How can an antibody grip a surface where nonpolar side chains lie scattered among charged groups and exposed backbone? Covering the nonpolar patches releases water, but any polar group buried along with them needs a new partner. The strands and loops of this site on the cold-shock protein from Leptospira pose both demands at once.

The target sequence is: METYKHTLTGNVRKYIPWNRDTNRGGYGFITGNDGIEYFFNAKYSFLPETEIKEGKEVKFSLRKGFDKKRGEFVLQATKVSKP

The starting binder, an antibody Fv, is: VH: QVQLVQSGAEVKKPGSSVKVSCKASGYSDLPHFDSWVRQAPGQGLEYLGYIIPDYDYPNYNEKFKGRVTITADKSTSTAYMELSSLRSEDTAVYYCARTEVDPSKGIQTQVWGQGTMVTVSS VL: DVVMTQSPLSLPVTLGQPASISCRSSQSLLLSNGQTFLNWFQQRPGQSPRRLIYKVSNRDSGVPDRFSGSGSGTDFTLKISRVEAEDVGVYYCMQLLQNKITFGQGTKLEIK

Predicted starting complex, target first:
Amino acid sequence: METYKHTLTGNVRKYIPWNRDTNRGGYGFITGNDGIEYFFNAKYSFLPETEIKEGKEVKFSLRKGFDKKRGEFVLQATKVSKP
Amino acid sequence: QVQLVQSGAEVKKPGSSVKVSCKASGYSDLPHFDSWVRQAPGQGLEYLGYIIPDYDYPNYNEKFKGRVTITADKSTSTAYMELSSLRSEDTAVYYCARTEVDPSKGIQTQVWGQGTMVTVSS
Amino acid sequence: DVVMTQSPLSLPVTLGQPASISCRSSQSLLLSNGQTFLNWFQQRPGQSPRRLIYKVSNRDSGVPDRFSGSGSGTDFTLKISRVEAEDVGVYYCMQLLQNKITFGQGTKLEIK
Repeated sequence: METYKHTLTGNVRKYIPWNRDTNRGGYGFITGNDGIEYFFNAKYSFLPETEIKEGKEVKFSLRKGFDKKRGEFVLQATKVSKP
Repeated sequence: QVQLVQSGAEVKKPGSSVKVSCKASGYSDLPHFDSWVRQAPGQGLEYLGYIIPDYDYPNYNEKFKGRVTITADKSTSTAYMELSSLRSEDTAVYYCARTEVDPSKGIQTQVWGQGTMVTVSS
Repeated sequence: DVVMTQSPLSLPVTLGQPASISCRSSQSLLLSNGQTFLNWFQQRPGQSPRRLIYKVSNRDSGVPDRFSGSGSGTDFTLKISRVEAEDVGVYYCMQLLQNKITFGQGTKLEIK
């Protein structure tokens, strides 16, 4: 899936940490400076999970990723890193 | 600076479709999205949806989902909004607007097209 | 759905005097990261809308500093410190929350 060529900036709105015991989590949402909210999986983050906190400023790109709940591809954040 | 020029006024019968174009001119290499908004005569603004043109990726207001289709053609720098199953209450001026976002997180800019009058009459 | 309610709907103002337009949302627009995406638009007679303010209080380029925005949570205000003849038009607030956009019903500003 082609990665979006432009870099965006925003802030982490919510992050749900990975939980080994439940095999769930490891994802979050970024509010872009465009006002659009983007989902991301932590595997697409260059930041360690301990640095992914609500309110953190980030830069990121977009990718088309599969949304299992909707059964379709949607734009998601990728390459999440410090600005 | 980017400028947006929309297609001309249209008169349509109920039950038909209309497709409004919005051509961007001027150069910018910033991340952007295009919004579609309409305004019935004497009424306020109503949001239809947006598109991220670089990926032809739309998002719709649920009120219009199923009747509205928003697309983009990167080769011509043109976005399109198509509204089907037209009714008299769809008579409105239809606007496109582009929001560009500086990746340095400071400044957004927004420009609007001139509007396209769509009249639906029986 | 978030409902945006403006008041007043009609605002006659004497030239040179201040004006204030209120916008209230049916739910808080405050995100957990502290941001609020609440914008203000001006539409002069016969023209396309123009964004004046984004993210509550940031003026767009070219917007005079007599325009200011403030507020938080559910209550927001657009102020014009000294109304000029060119300010005649309709003013709209707009919210963006979780990728959904709604406008207020508009406030018509007129010179009395």

Binder residues are marked HC for heavy chain or LC for light chain, unmarked residues belong to the target, and numbering runs sequentially along each chain. All structures and outcomes here are computed predictions, with no experimental measurement behind them. Each trial mutates the current lead, the best design so far.

What happens with HC D29P/Y57R, when the aspartate only grazes target K5 and H6 and the tyrosine rests on V74 and L75? The pair comes out behind the starting design in the prediction. No reliable pose emerges. Arginine may suit that nonpolar patch poorly, or proline may distort its loop, but the two effects cannot be separated.

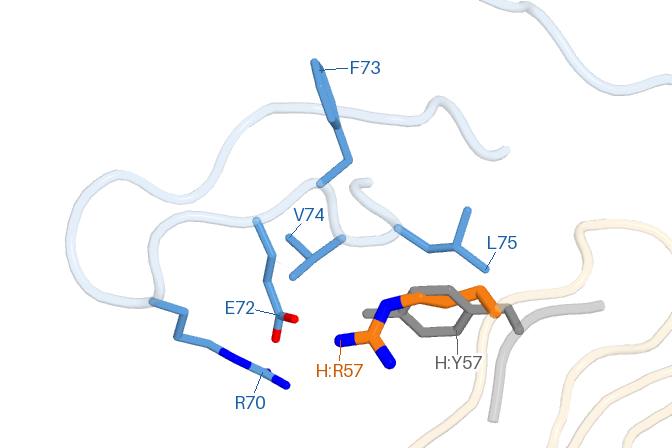
HC Y57R is shown near target F73, V74 and L75, with the old side chain gray, the new one orange and target residues blue. Each close-up shows one of several predicted models, with close polar atoms joined by dashes; the discussion ignores those that don't recur across predictions.

Does HC Y55F, which removes the hydroxyl from a ring lying against target Y4, make a difference? The prediction puts it about level, so the current lead stays. The phenylalanine contacts E2, Y4, L62, K64 and L75, with a backbone hydrogen bond to K64, while HC D54 switches its hydrogen bond from H6 to Y4. These added contacts bring no clear advantage here.

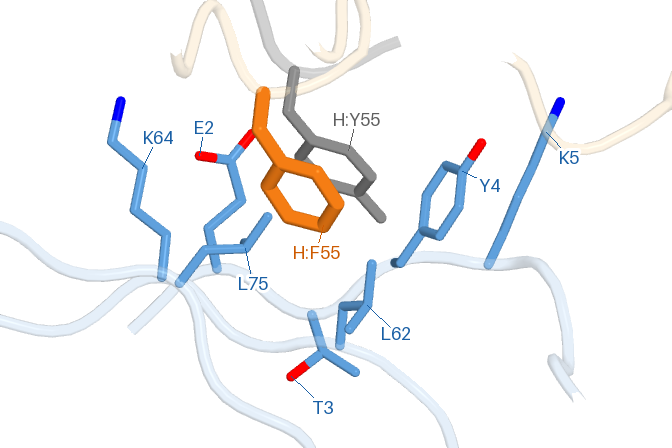
HC Y55F is shown with target Y4, L62, K64 and L75.

HC Q108 hydrogen-bonds to the backbone of target N33, so how does HC Q108Y fare? It comes out behind, and the complex cannot be modelled with confidence. A rigid ring probably cannot put its polar group where the flexible glutamine puts its amide.

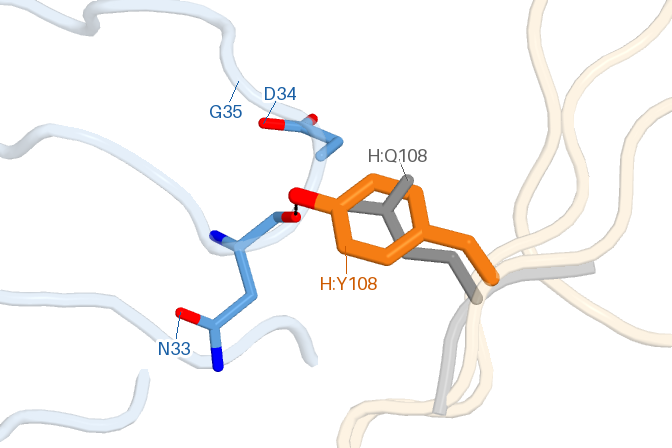
HC Q108Y appears beside target N33, D34 and G35.

What about HC Y57L/LC Q98R, replacing the tyrosine on target V74 and L75 and a glutamine that brushes R13 and E37? In the prediction this variant falls behind, with its placement uncertain. Leucine may cover the patch less well than a ring, and arginine may be repelled by R13, though neither mutation is tested alone.

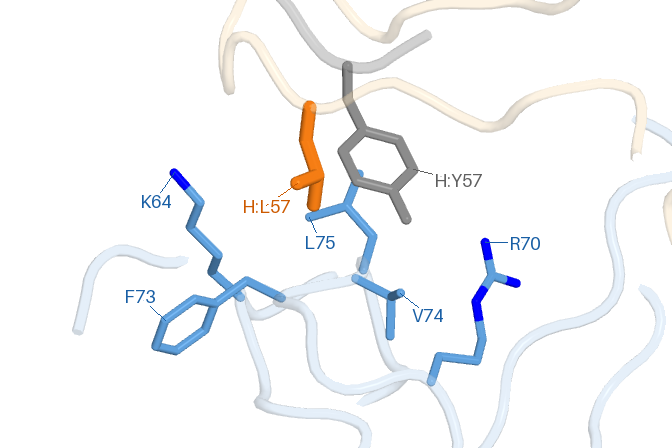
HC Y57L is drawn with target F73, V74 and L75.

How does the design respond to HC D54Y, at an aspartate that hydrogen-bonds to target H6? It comes out behind the current lead. There is no dependable pose to inspect, but a large ring may fit badly where a short polar side chain sits.

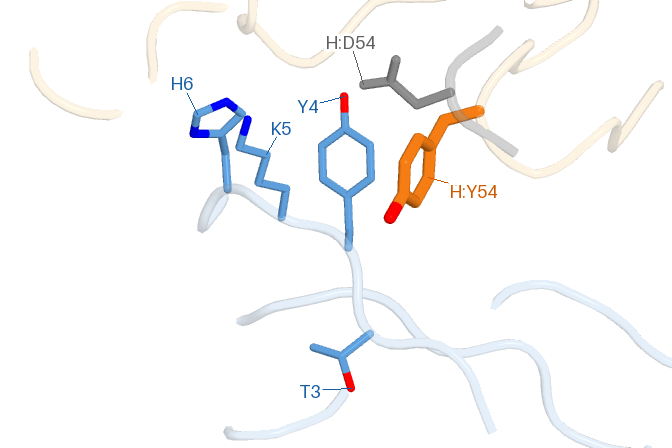
HC D54Y is shown near target Y4, K5 and H6.

HC F33 lies against target D34 and I36; what follows from HC F33K? The prediction leaves it far behind, without a trustworthy pose. Although lysine could in principle pair with D34, it probably cannot replace the broad nonpolar face that the ring offers I36.

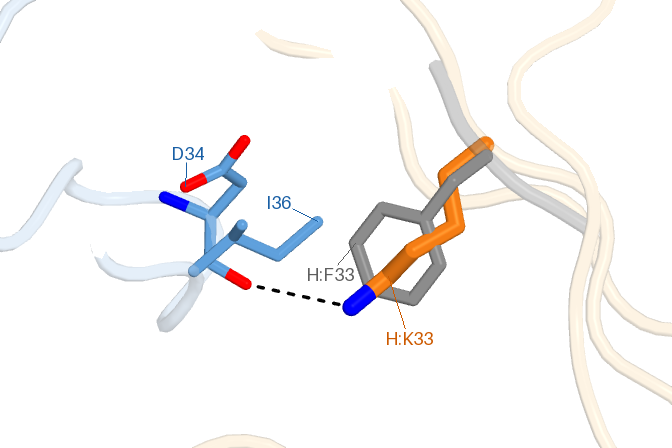
HC F33K appears with target D34 and I36.

What does HC D29Y do at a position that only skims target K5 and H6? It comes out roughly even and is not kept. The tyrosine finds no lasting contact with the target, suggesting that this position contributes little in the starting design.

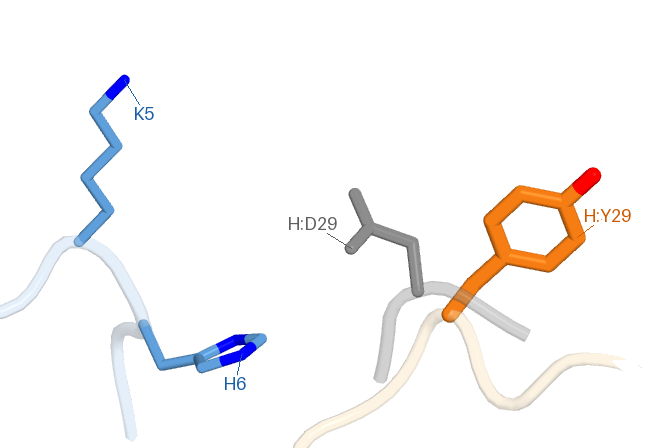
HC D29Y is drawn beside target K5 and H6.

And LC N33G, which removes a side chain resting against target N11? This comes out ahead in the prediction and becomes the current lead. The glycine only brushes N11 and G55, neighbouring LC S32 now presses against R13, and HC D54 loses its hydrogen bond to H6. Less bulk or greater backbone freedom may let the light-chain loop settle more comfortably.

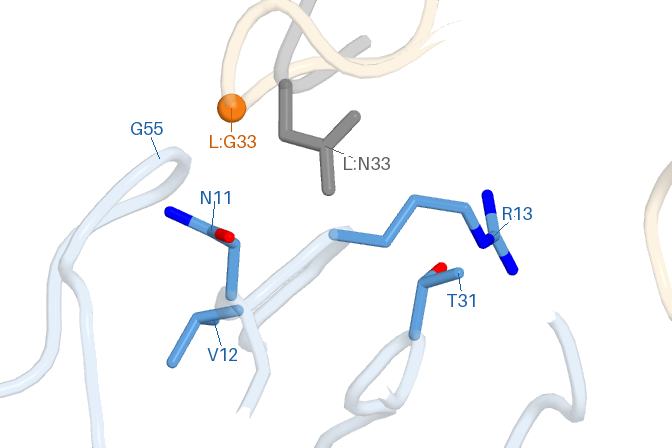
LC N33G is shown with target N11, R13 and G55.

LC N99 touches target E37 and hydrogen-bonds to its backbone, so where does LC N99H land? Far behind the new lead, according to the prediction, and with no secure pose. Histidine can also form hydrogen bonds, but its size and geometry probably miss an arrangement that asparagine fits.

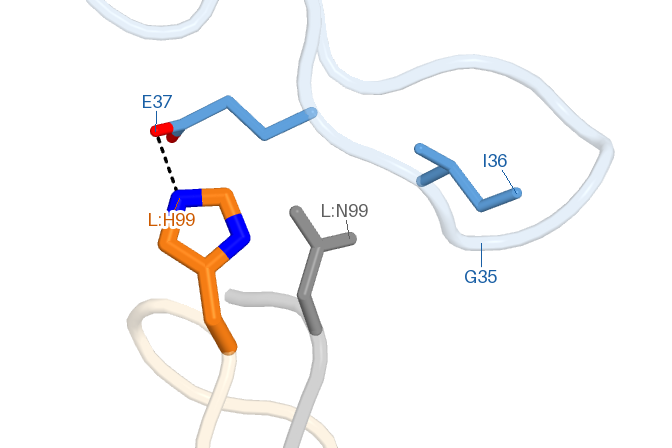
LC N99H appears near target G35, I36 and E37.

What comes of HC F33V, given that the ring sits on target I36 in the current lead? The variant comes out far behind. Valine still touches I36, so the contact partners alone do not explain the drop. Taken with the lysine result, it suggests that the ring's size and shape matter as well as its nonpolar character.

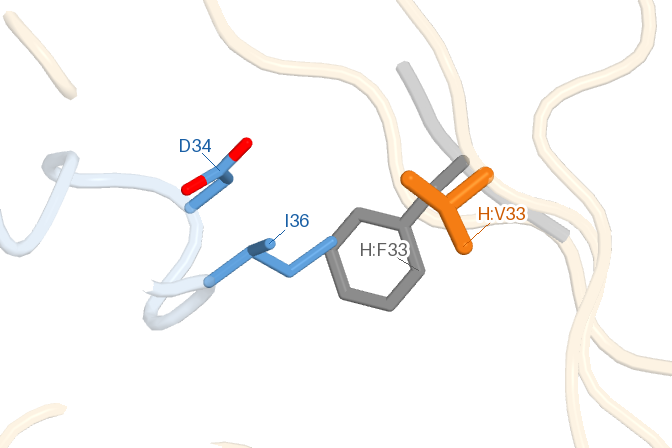
HC F33V is drawn with target D34 and I36.

How does LC F37H turn out, exchanging one ring for another over target T31, N33 and G35? It ends up far behind in the prediction, and no convincing pose is found. Since G35 has no side chain, it likely offers a flat surface that phenylalanine covers better than the smaller, more polar histidine.

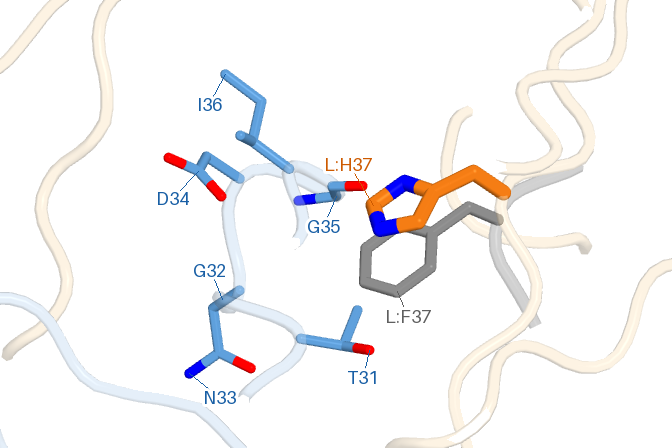
LC F37H, laid onto the earlier design's pose, is shown with target T31, N33 and G35.

What does HC Y55F do in the current lead, where the tyrosine contacts target Y4, L62 and L75 and makes a backbone hydrogen bond to K64? This time it comes out ahead and is carried forward with LC N33G. Phenylalanine keeps those contacts and adds packing against K64. HC D54 gains packing and a hydrogen bond with Y4, and LC Q98 meets E37. Shedding the hydroxyl may ease burial of the ring, but the same mutation comes out level without LC N33G, so any benefit seems to depend on how the whole antibody sits.

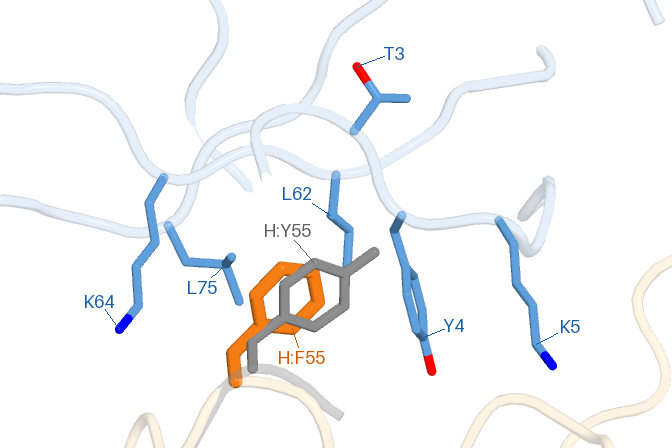
HC Y55F appears among target Y4, L62, K64 and L75.

What is the effect of LC S32R/G33D, where the serine hydrogen-bonds to the backbone of target R13 and touches E54, and the glycine grazes N11 and G55? The prediction places the pair far behind, with the pose unresolved. Two larger, charged side chains may crowd a closely fitting loop, but either could be responsible.

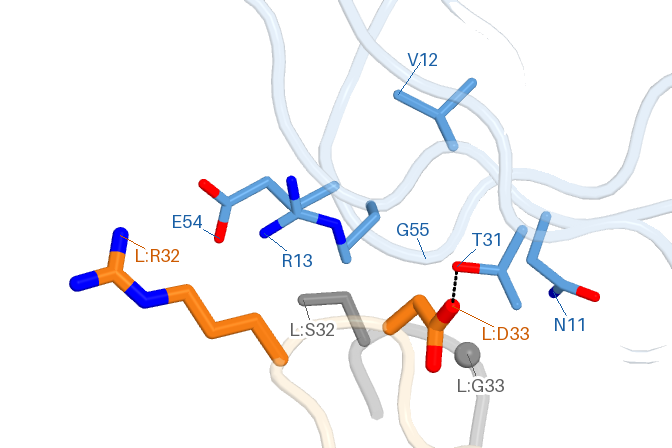
LC S32R/G33D is shown with target N11, R13, E54 and G55.

HC I52 leans on target I36; does HC I52H change the picture? It comes out about level, and isoleucine stays. Histidine contacts I36, Y38 and L75 and hydrogen-bonds to Y38, while HC P103 gains a backbone hydrogen bond to T9. However, HC Y57 loses its hydrogen bond to the L75 backbone and LC L31 leaves R13, so gains and losses may cancel.

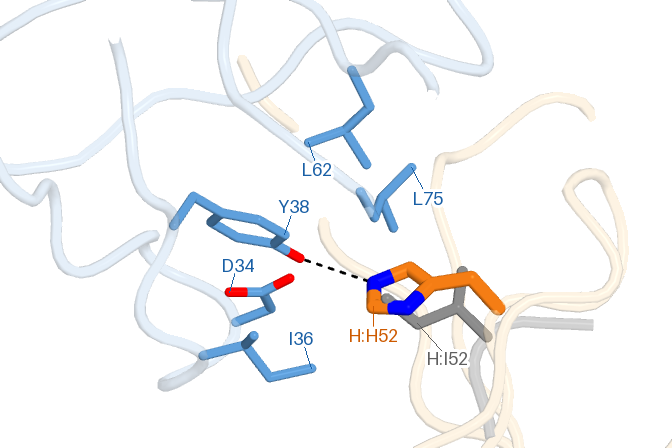
HC I52H is drawn near target I36, Y38 and L75.

What happens when HC D54G removes a side chain that now touches and hydrogen-bonds to target Y4? The design comes out behind in the prediction. Glycine holds no steady contact, although HC I52 reaches Y4 and HC P103 gains a backbone hydrogen bond to T9. With tyrosine also behind at this position, aspartate's modest size and polarity seem to suit it.

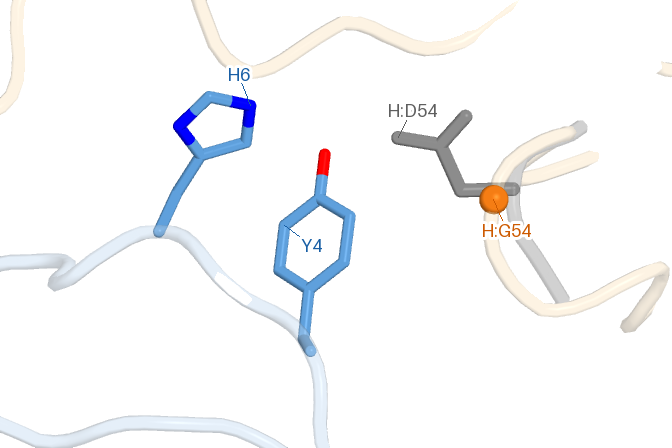
HC D54G appears with target Y4 and H6.

How does HC P103R fare, replacing a proline that rests on target T7 and L8? The prediction is essentially a tie, and the mutation is not adopted. Arginine lies against T7 and T9, while HC Y57 loses its hydrogen bond to the L75 backbone. The new charge finds no acidic partner, which may be why it adds little.

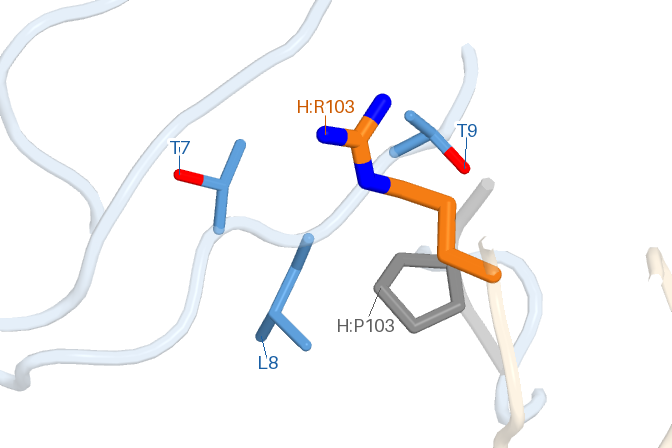
HC P103R is shown beside target T7, L8 and T9.

What about HC P31H/G106N, where the proline contacts target Y4 and H6 and the glycine has no persistent partner? The pair comes out ahead and becomes the current lead. Histidine hydrogen-bonds to Y4 and D34 and fits against Y4, H6, L8 and D34, while the asparagine just grazes target N33. A ring that both packs and hydrogen-bonds plausibly suits this mixed patch, but the asparagine could also affect its own loop, so the credit belongs to the pair.

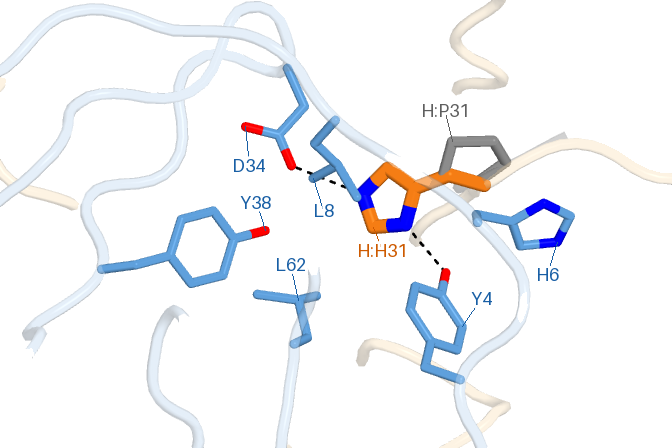
HC P31H is drawn with target Y4, H6, L8 and D34.

The best design overall carries HC P31H/Y55F/G106N and LC N33G, and it comes out far ahead of the start in the prediction, with a confidently modelled interface.

Its sequence is: VH: QVQLVQSGAEVKKPGSSVKVSCKASGYSDLHHFDSWVRQAPGQGLEYLGYIIPDFDYPNYNEKFKGRVTITADKSTSTAYMELSSLRSEDTAVYYCARTEVDPSKNIQTQVWGQGTMVTVSS VL: DVVMTQSPLSLPVTLGQPASISCRSSQSLLLSGGQTFLNWFQQRPGQSPRRLIYKVSNRDSGVPDRFSGSGSGTDFTLKISRVEAEDVGVYYCMQLLQNKITFGQGTKLEIK

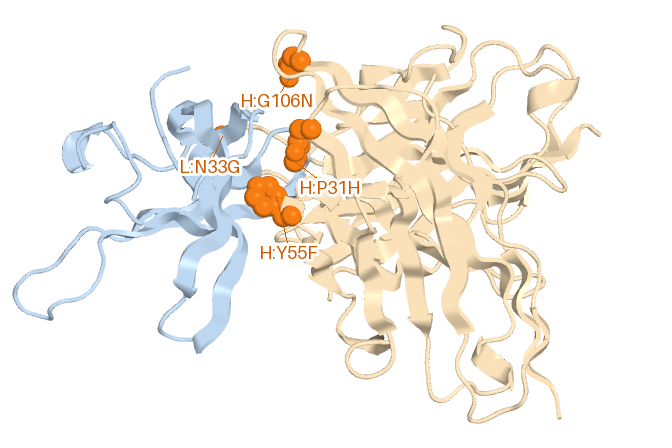
The whole final complex is shown with the target pale blue, the binder pale orange and side chains that differ from the start as orange spheres.

What, then, does this target want from a binder? The predictions favor phenylalanine at HC 33, against D34 and I36, and at LC 37, over T31, N33 and G35. Alongside LC G33, they also favor phenylalanine at HC 55, among Y4, L62, K64 and L75. HC Y57 covers V74 and L75, though it is only ever changed together with another residue, and HC Y50 rests on I36 but is untested.

Around these rings, the predictions favor polar side chains that reach the target's backbone: HC Q108 to N33, LC N99 to E37 and, on less direct evidence, LC S32 to V12 and R13. They also prefer glycine at LC 33, aspartate at HC 54 beside Y4, and HC H31 bridging Y4 and D34 in combination with HC N106. HC D29 forms a salt bridge with K5 in the final model, yet that position, like HC 52 and HC 103, tolerates a substitution in an earlier design.

The predictions argue against trading the central rings for smaller or charged side chains, putting rings in place of the backbone-binding amides, and loading LC 32 and LC 33 together with bulk and charge. Extra contacts alone do not reliably improve predicted binding here, and a mutation that comes out level in one design can be worth trying again in another.